# Fitting a minibinder to a MarR family regulator

A surface that mixes oily and charged side chains poses an awkward problem: a binder has to cover the hydrophobic patches without stranding polar groups away from water. This site on a MarR family transcriptional regulator from Erythrobacteraceae was such a surface, with leucines, isoleucines and acidic residues interspersed along its helices.

Target sequence: MSEPFGLPTGSLTVMALVEANPGSSQAALATQAGITGPSLVGILDELEKRGLVRRERSPTDRRRNMLVLTDEGKAMSERLFTAVDAIETPIREALGKEDYAQLIAALERAIAACVEGEDGR

The starting 65-residue minibinder: MSKSEKMKRLLSGFKETMKEIEEIEDEEERKAKSRLSMFLYGTLAKYILGSPKVAFFTLIDYLNQ

Predicted structure:
């Protein structure tokens, strides 16, 4: 099966999490991604093979390595996010800044009412 | 519900919605509804996950499954 970039399913999520959480362990990334450790290892191996992520010694604890995006990984991430941001552009332009902000706030309140009621509080 | 369970339900609904949109014959309607679906589900995911990039990349990953 051909993915847009020839990467395993879950690869974009993992890239975004590595970028957002520099220095995360593999265990932490698997938890954040909601996948098993073995699934994460497979994704990381492919991303590393493609030159999109690498391991780096922690600047604060040289006994451990941390995962980071390479320059190519960062470039790919930014290219994808630019395309995603374009999804919102016509909506923002049609509504204008104030109405768009009101729409987002209203949606967030509606979402909270429907979804967050199950947090046990 | 846990964050993981909320995302699982969201992603299932997203995929089903996008499948329905693919069946729309009118190209202009299909494009408009696809954009709105991405916007709405992306906003939901951003609320749950706290990161626009993680949210949208997760949606895209799920569609390519």
């Amino acid at each position: 099966m051909s993915e847009p970039f020839g990467l395993p399913t879950g690869s974009l999520t993992v890239m975004a999490l590595v970028e957002a959480n520099p220095g995360s362990s593999q265990a932490a990334l698997a938890t954040q991604a909601g996948i098993t450790g073995p699934s994460l290892v497979g994704i990381l191996d492919e991303l590393e093979k493609r030159g999109l992520v690498r391991r780096e010694r922690s600047p604060t604890d040289r006994r451990r390595n941390m995962l980071v995006l390479t320059d190519e990984g960062k470039a790919m991430s930014e290219r994808l996010f630019t395309a995603v941001d374009a999804i919102e552009t016509p909506i923002r332009e049609a509504l204008g800044k104030e109405d768009y902000a009101q729409l987002i706030a209203a949606l967030e309140r509606a979402i909270a009412a429907c979804v967050e009621g199950e947090d046990g509080r | 519900m846990s964050k993981s369970e909320k995302m699982k339900r969201l992603l299932s609904g997203f995929k089903e919605t996008m499948k329905e949109i693919e069946e729309i014959e009118d190209e202009e309607e299909r494009k408009a509804k696809s954009r709105l679906s991405m916007f709405l589900y992306g906003t939901l995911a951003k609320y749950i996950l706290g990161s626009p990039k993680v949210a949208f990349f997760t949606l895209i990953d799920y569609l390519n499954q």

All structures and effects on binding here were computed, and none has been tested experimentally. Each variant was made from the best design so far, the incumbent, and compared with it.

## 1. K46I + F56Y

Predicted affinity after K46I + F56Y was essentially unchanged. Isoleucine in binder helix 2 gave up the salt bridge to target E88, while tyrosine in helix 3 rested against target V84 and I87 just as phenylalanine had. Neither edit was kept.

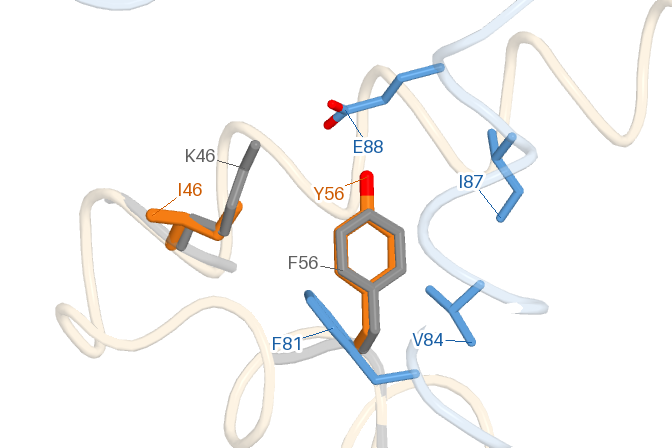
K46I + F56Y near target F81, V84, I87 and E88, with old side chains gray, new ones orange and target residues blue. Throughout, dashed lines are the polar contacts of just the one model drawn; the description keeps to bonds found in a majority of the models.

## 2. L36V

L36V made the design bind no differently in the model and was dropped. This helix 2 leucine had only grazed target I91, and valine found no lasting partner, suggesting a peripheral position.

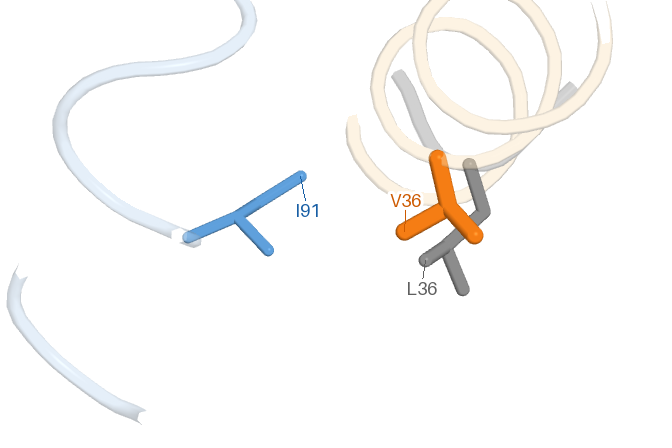
L36V beside target I91.

## 3. K53E

With K53E, predicted binding deteriorated sharply. The helix 3 lysine had formed salt bridges with target E19 and E78, hydrogen-bonded to S77 and leaned on F81. The variant could not be placed reliably, plausibly because it brought a negative charge to an already acidic patch.

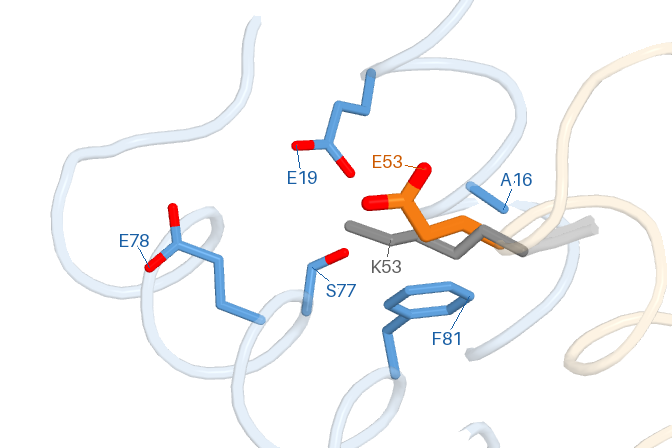
K53E with target E19, S77, E78 and F81.

## 4. T43Q

T43Q was expected to strengthen binding, and this variant became the incumbent. Like threonine, the helix 2 glutamine brushed target I104, L107 and I111, but it also just reached target E88, which lost its salt bridge to binder K46. These contacts did not clearly explain the gain.

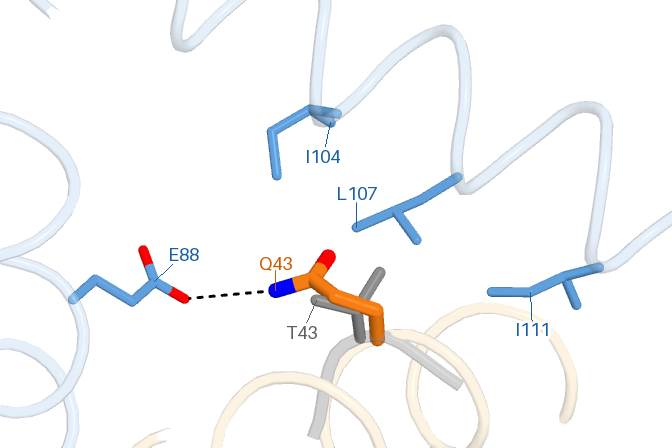
T43Q among target E88, I104, L107 and I111.

## 5. F57S

Computed affinity after F57S was greatly reduced. The helix 3 ring had nestled among target L12, A16, S77, L80 and F81, whereas serine reached only L12. Such a small, polar side chain probably left this largely hydrophobic pocket unfilled.

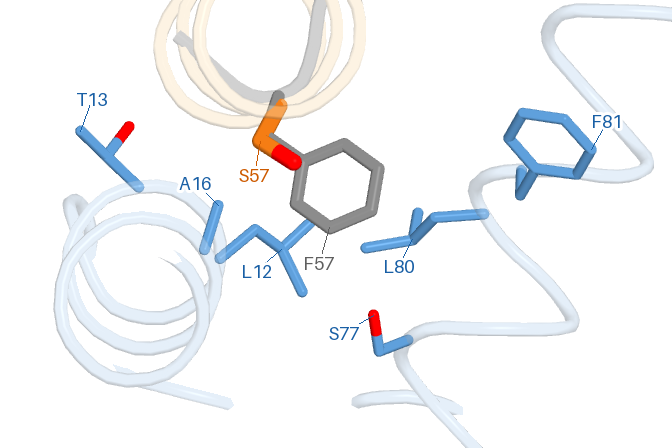
F57S with target L12, A16, S77, L80 and F81.

## 6. D61Q

D61Q made the design bind worse in the model. The helix 3 aspartate had hydrogen-bonded to the backbone of target L12 and T13 and to the T13 side chain. Glutamine stayed against target G10 and L12 but lost those bonds. A carboxylate suits the exposed backbone NH groups at the start of a helix, which may explain the preference.

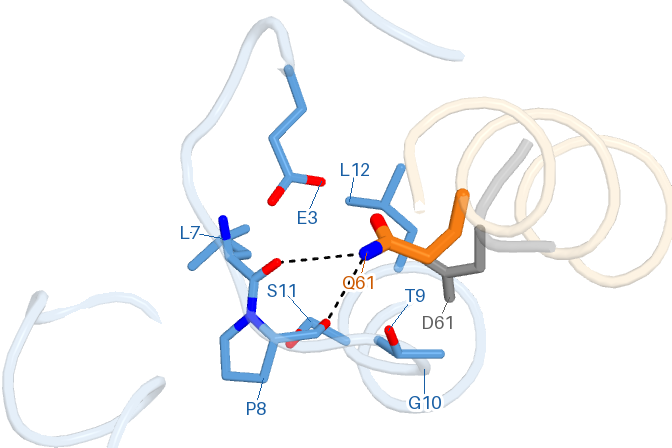
D61Q beside target T9, G10, S11 and L12.

## 7. F56E

With F56E, predicted binding fell far below the incumbent's. Phenylalanine had lain against target V84, and its replacement yielded no dependable complex. Glutamate likely both removed hydrophobic cover and put negative charge near target D85 and E88.

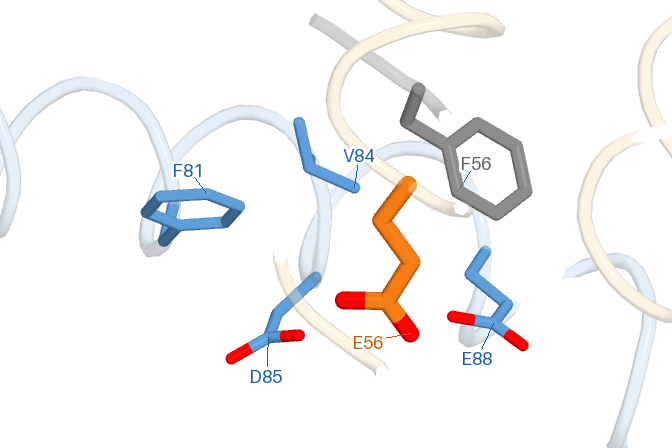
F56E near target F81, V84, D85 and E88.

## 8. F57Q

F57Q was expected to weaken binding severely. No reliable arrangement emerged without the ring between target L12, A16, L80 and F81. Glutamine is longer than serine yet also fared badly, suggesting that the pocket needed nonpolar bulk.

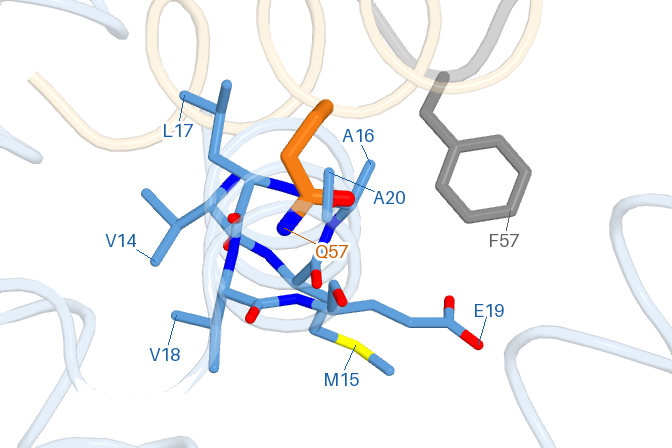
F57Q laid onto the earlier design's pose, near target M15, A16, L17 and E19.

## 9. D61W + N64M

Modelled affinity after D61W + N64M was reduced. Tryptophan touched target T9, G10, T13 and I35 but made none of aspartate's hydrogen bonds. At the end of helix 3, methionine met target M1 and S2 where asparagine had met P4. The loss echoed D61Q, although the effects of these edits could not be separated.

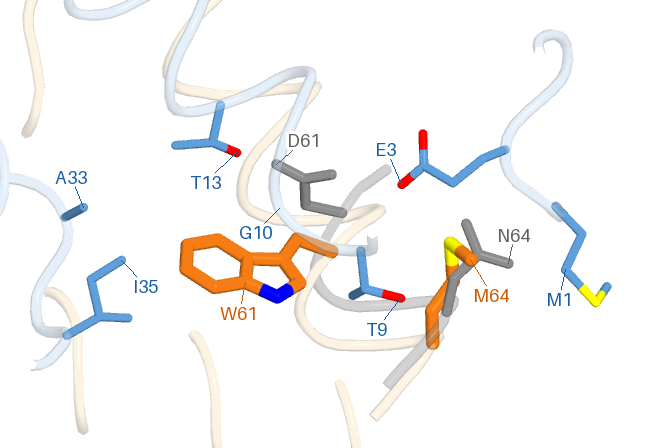
D61W + N64M with target M1, T9, G10, T13 and I35.

## 10. V54T

V54T made the design a poorer predicted binder. The helix 3 valine had contacted target A16 and L17, while threonine kept only L17. The two side chains are similar in shape, so the likely cost was offering a hydroxyl in place of a methyl to a nonpolar patch.

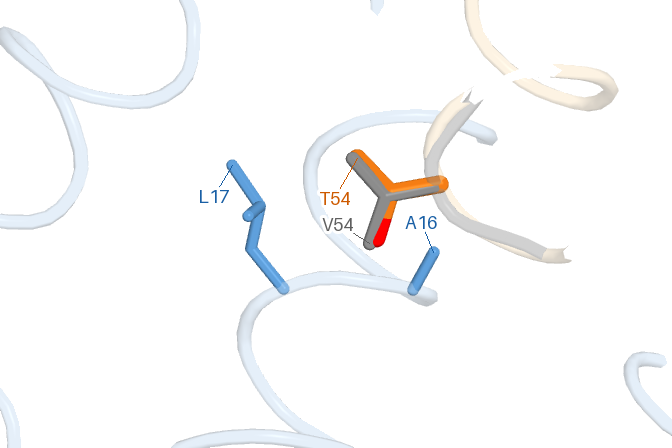
V54T beside target A16 and L17.

## 11. K53V

With K53V, computed binding deteriorated steeply. Valine could not reproduce lysine's salt bridge to target E19 or its hydrogen bond to S77, and the binder's placement became uncertain. Since a neutral replacement also failed, repulsion alone probably did not account for K53E.

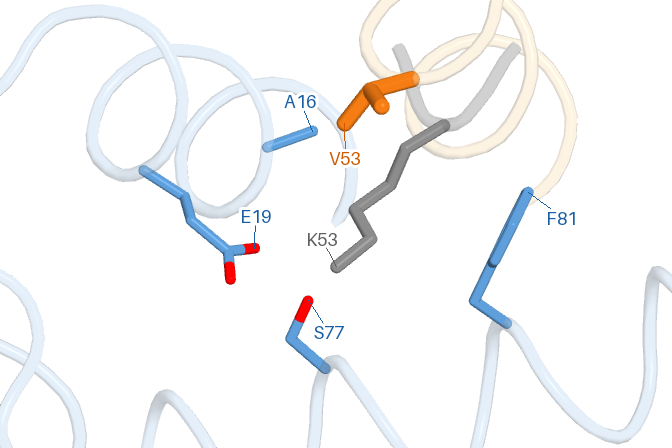
K53V laid onto the earlier design's pose, with target A16, E19, S77 and F81.

## 12. P52K

P52K was predicted to strengthen binding and was carried forward alongside T43Q. Lysine, early in helix 3, preserved proline's contact with target F81 and added salt bridges to D85 and E88. These apparently outweighed the nearby positive charge of target R92. Elsewhere, binder Y47 gained a hydrogen bond to target E116, and binder F56 regained contact with target I87.

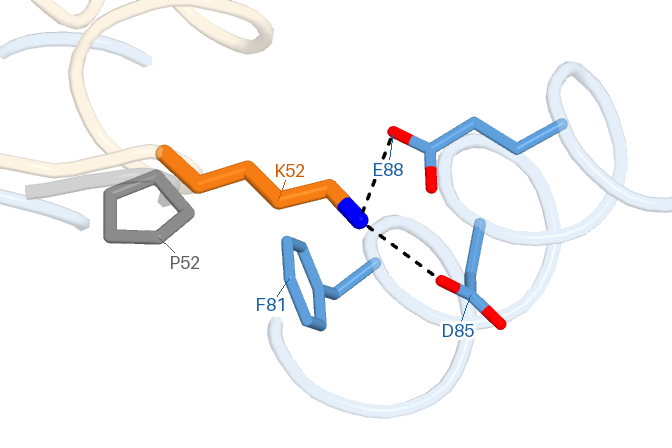
P52K with target F81, D85 and E88.

## 13. K6R

Predicted affinity after K6R was about the same, so the incumbent stayed. Arginine in helix 1 retained the contact with target V115 and formed salt bridges to E118 and D119. Charge pairs near a chain end may be worth little, and contacts lost by binder Y47 and F56 may have offset them.

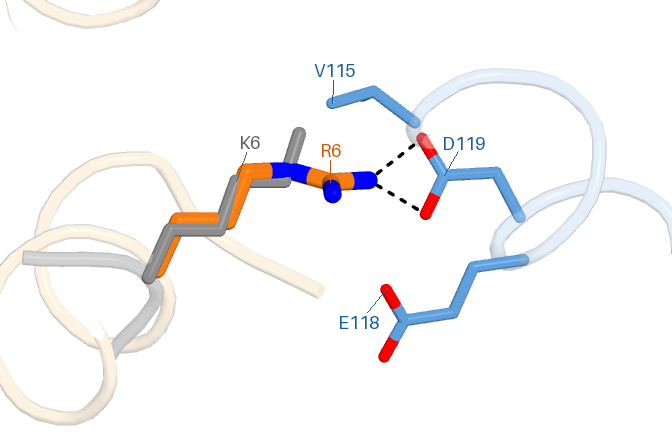
K6R near target V115, E118 and D119.

## 14. L44K

L44K made no appreciable difference to modelled binding and was not kept. Both side chains reached from helix 2 to target I111, with lysine's hydrocarbon stem presumably standing in for leucine.

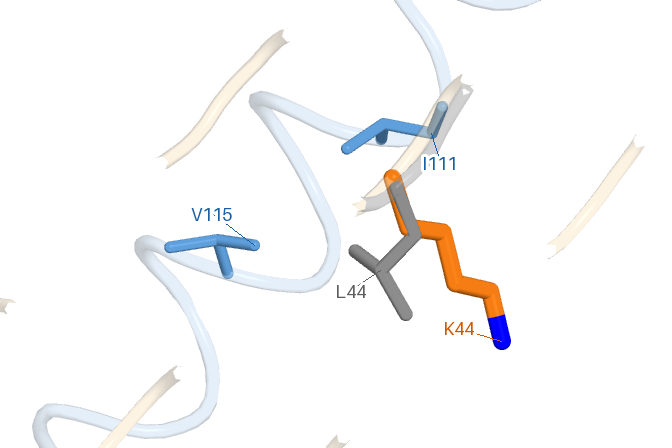
L44K beside target I111 and V115.

## 15. F39D + F56N

With F39D + F56N, predicted binding dropped far behind the incumbent's. Binder F39 in helix 2 had sat among target E88, I91, Y100, L103, I104 and L107, while binder F56 covered target V84 and I87. No trustworthy complex was found, probably because short polar groups replaced both rings, but neither edit could be blamed alone.

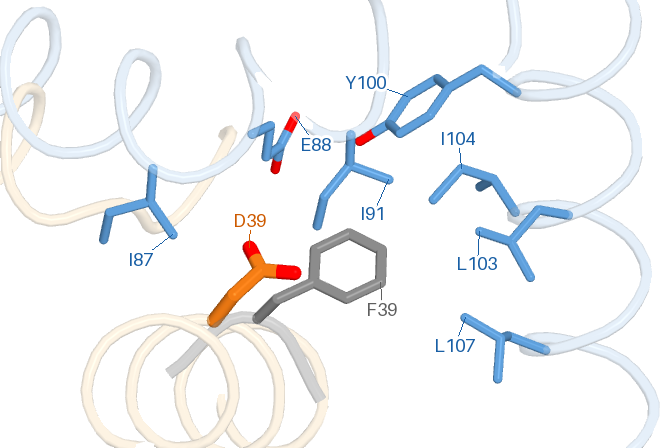
F39D laid onto the earlier design's pose, with target E88, I91, Y100, L103, I104 and L107.

## 16. K52L + K53Q

K52L + K53Q was expected to weaken binding greatly. The edits removed the charges that had paired with target D85, E88 and E19, and the variant had no convincing bound position. Earlier losses at position 53 suggested that K53Q might have sufficed, leaving the cost of K52L unknown.

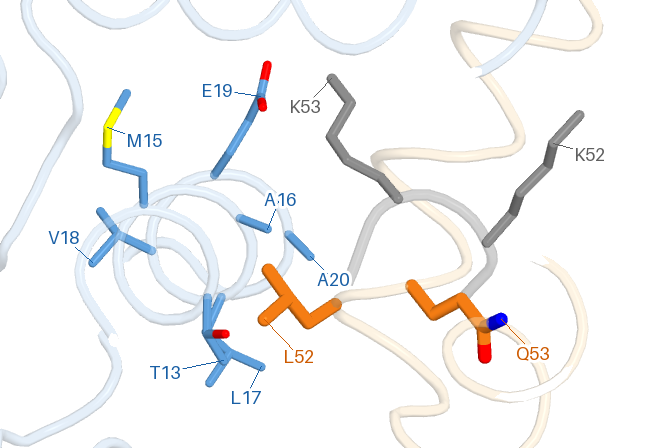
K52L + K53Q laid onto the earlier design's pose, near target T13, A16, L17 and E19.

## 17. K52Y + D61H

Computed affinity after K52Y + D61H was much reduced. Tyrosine still touched target F81 but exchanged the salt bridges to D85 and E88 for packing and a hydrogen bond with E88. Histidine bonded to the backbone of target G10 instead of L12 and T13. Either exchange, or both, could have caused the drop.

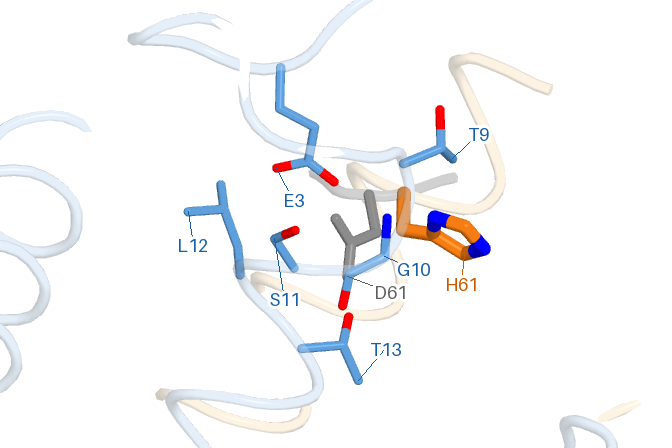
D61H with target T9, G10, L12 and T13.

## 18. F14Y + F56Y

F14Y + F56Y made the design bind better in the model, and both edits joined the incumbent. Position 14 in helix 1 had no persistent target contact before or after. Binder Y56 stayed against target V84 and I87 and added a hydrogen bond to E88. That bond, absent when F56Y accompanied K46I, offered a plausible explanation, but neither tyrosine was tested alone.

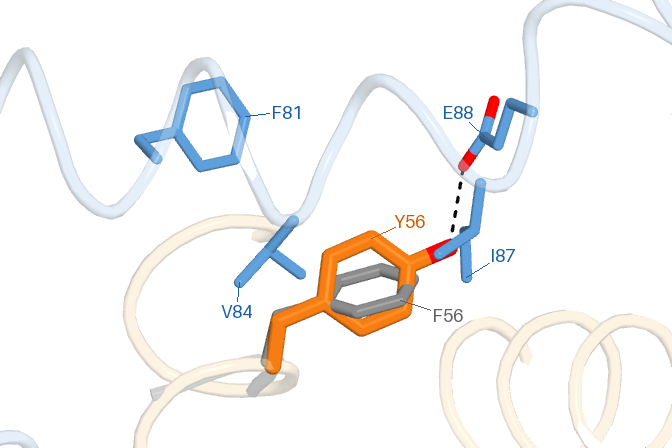
F56Y with target F81, V84, I87 and E88.

## 19. F39L

F39L was predicted to weaken binding markedly. Leucine kept the contact with target E88 but lost I91, L103, I104 and L107. The binder also shifted, parting its L40 from target L107 and its Y56 from target I87. Hydrophobicity alone seemed insufficient without the ring's size and shape.

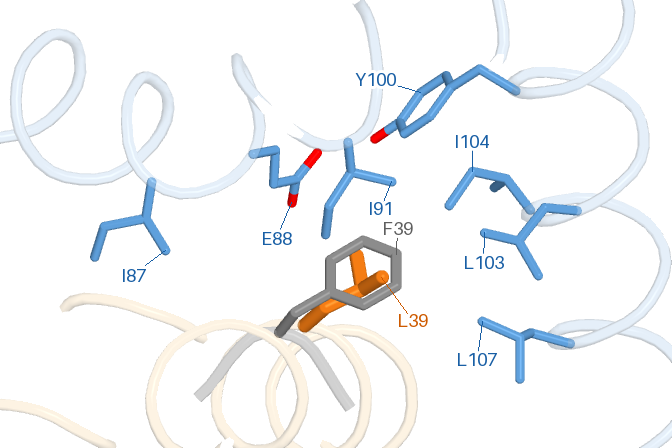
F39L among target E88, I91, L103, I104 and L107.

## What this target wants from a binder

The best design was variant 18, carrying F14Y + T43Q + P52K + F56Y. It had a confidently modelled interface and was predicted to bind far better than the starting design.

Final sequence: MSKSEKMKRLLSGYKETMKEIEEIEDEEERKAKSRLSMFLYGQLAKYILGSKKVAYFTLIDYLNQ

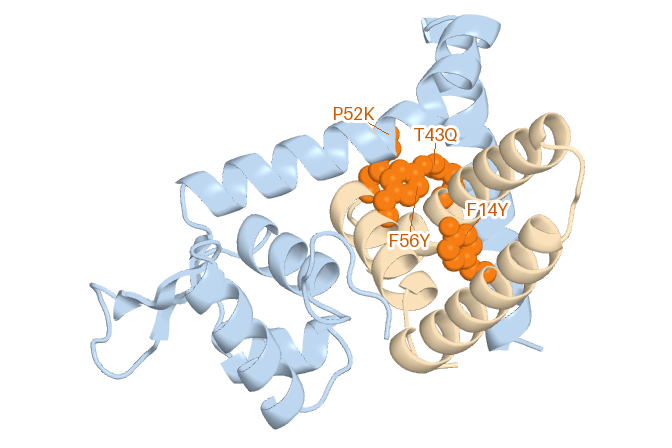
The final complex, with the target pale blue, the binder pale orange and side chains that differ from the start as orange spheres.

The predictions favored aromatic anchors on the hydrophobic patches: binder F39 against target I91, L103, I104 and L107, binder F57 among target L12, A16, L80 and F81, and a ring at binder position 56 over target V84 and I87. Beside target A16 and L17, they preferred nonpolar valine to threonine at position 54.

Around those anchors, they favored specific polar partners: binder K53 for target E19 and S77, binder K52 for target D85 and E88, and binder D61 for the backbone of target L12 and T13. Glutamine at position 43 helped for unclear reasons, and the tyrosines at 14 and 56 helped as a pair. The edits tried at binder positions 6, 36 and 44 mattered little.

The changes to avoid, by these predictions, were shrinking the aromatic anchors, swapping them for nonaromatic polar groups, removing the positive charge at binder position 53, and giving up the aspartate's hydrogen bonds at 61.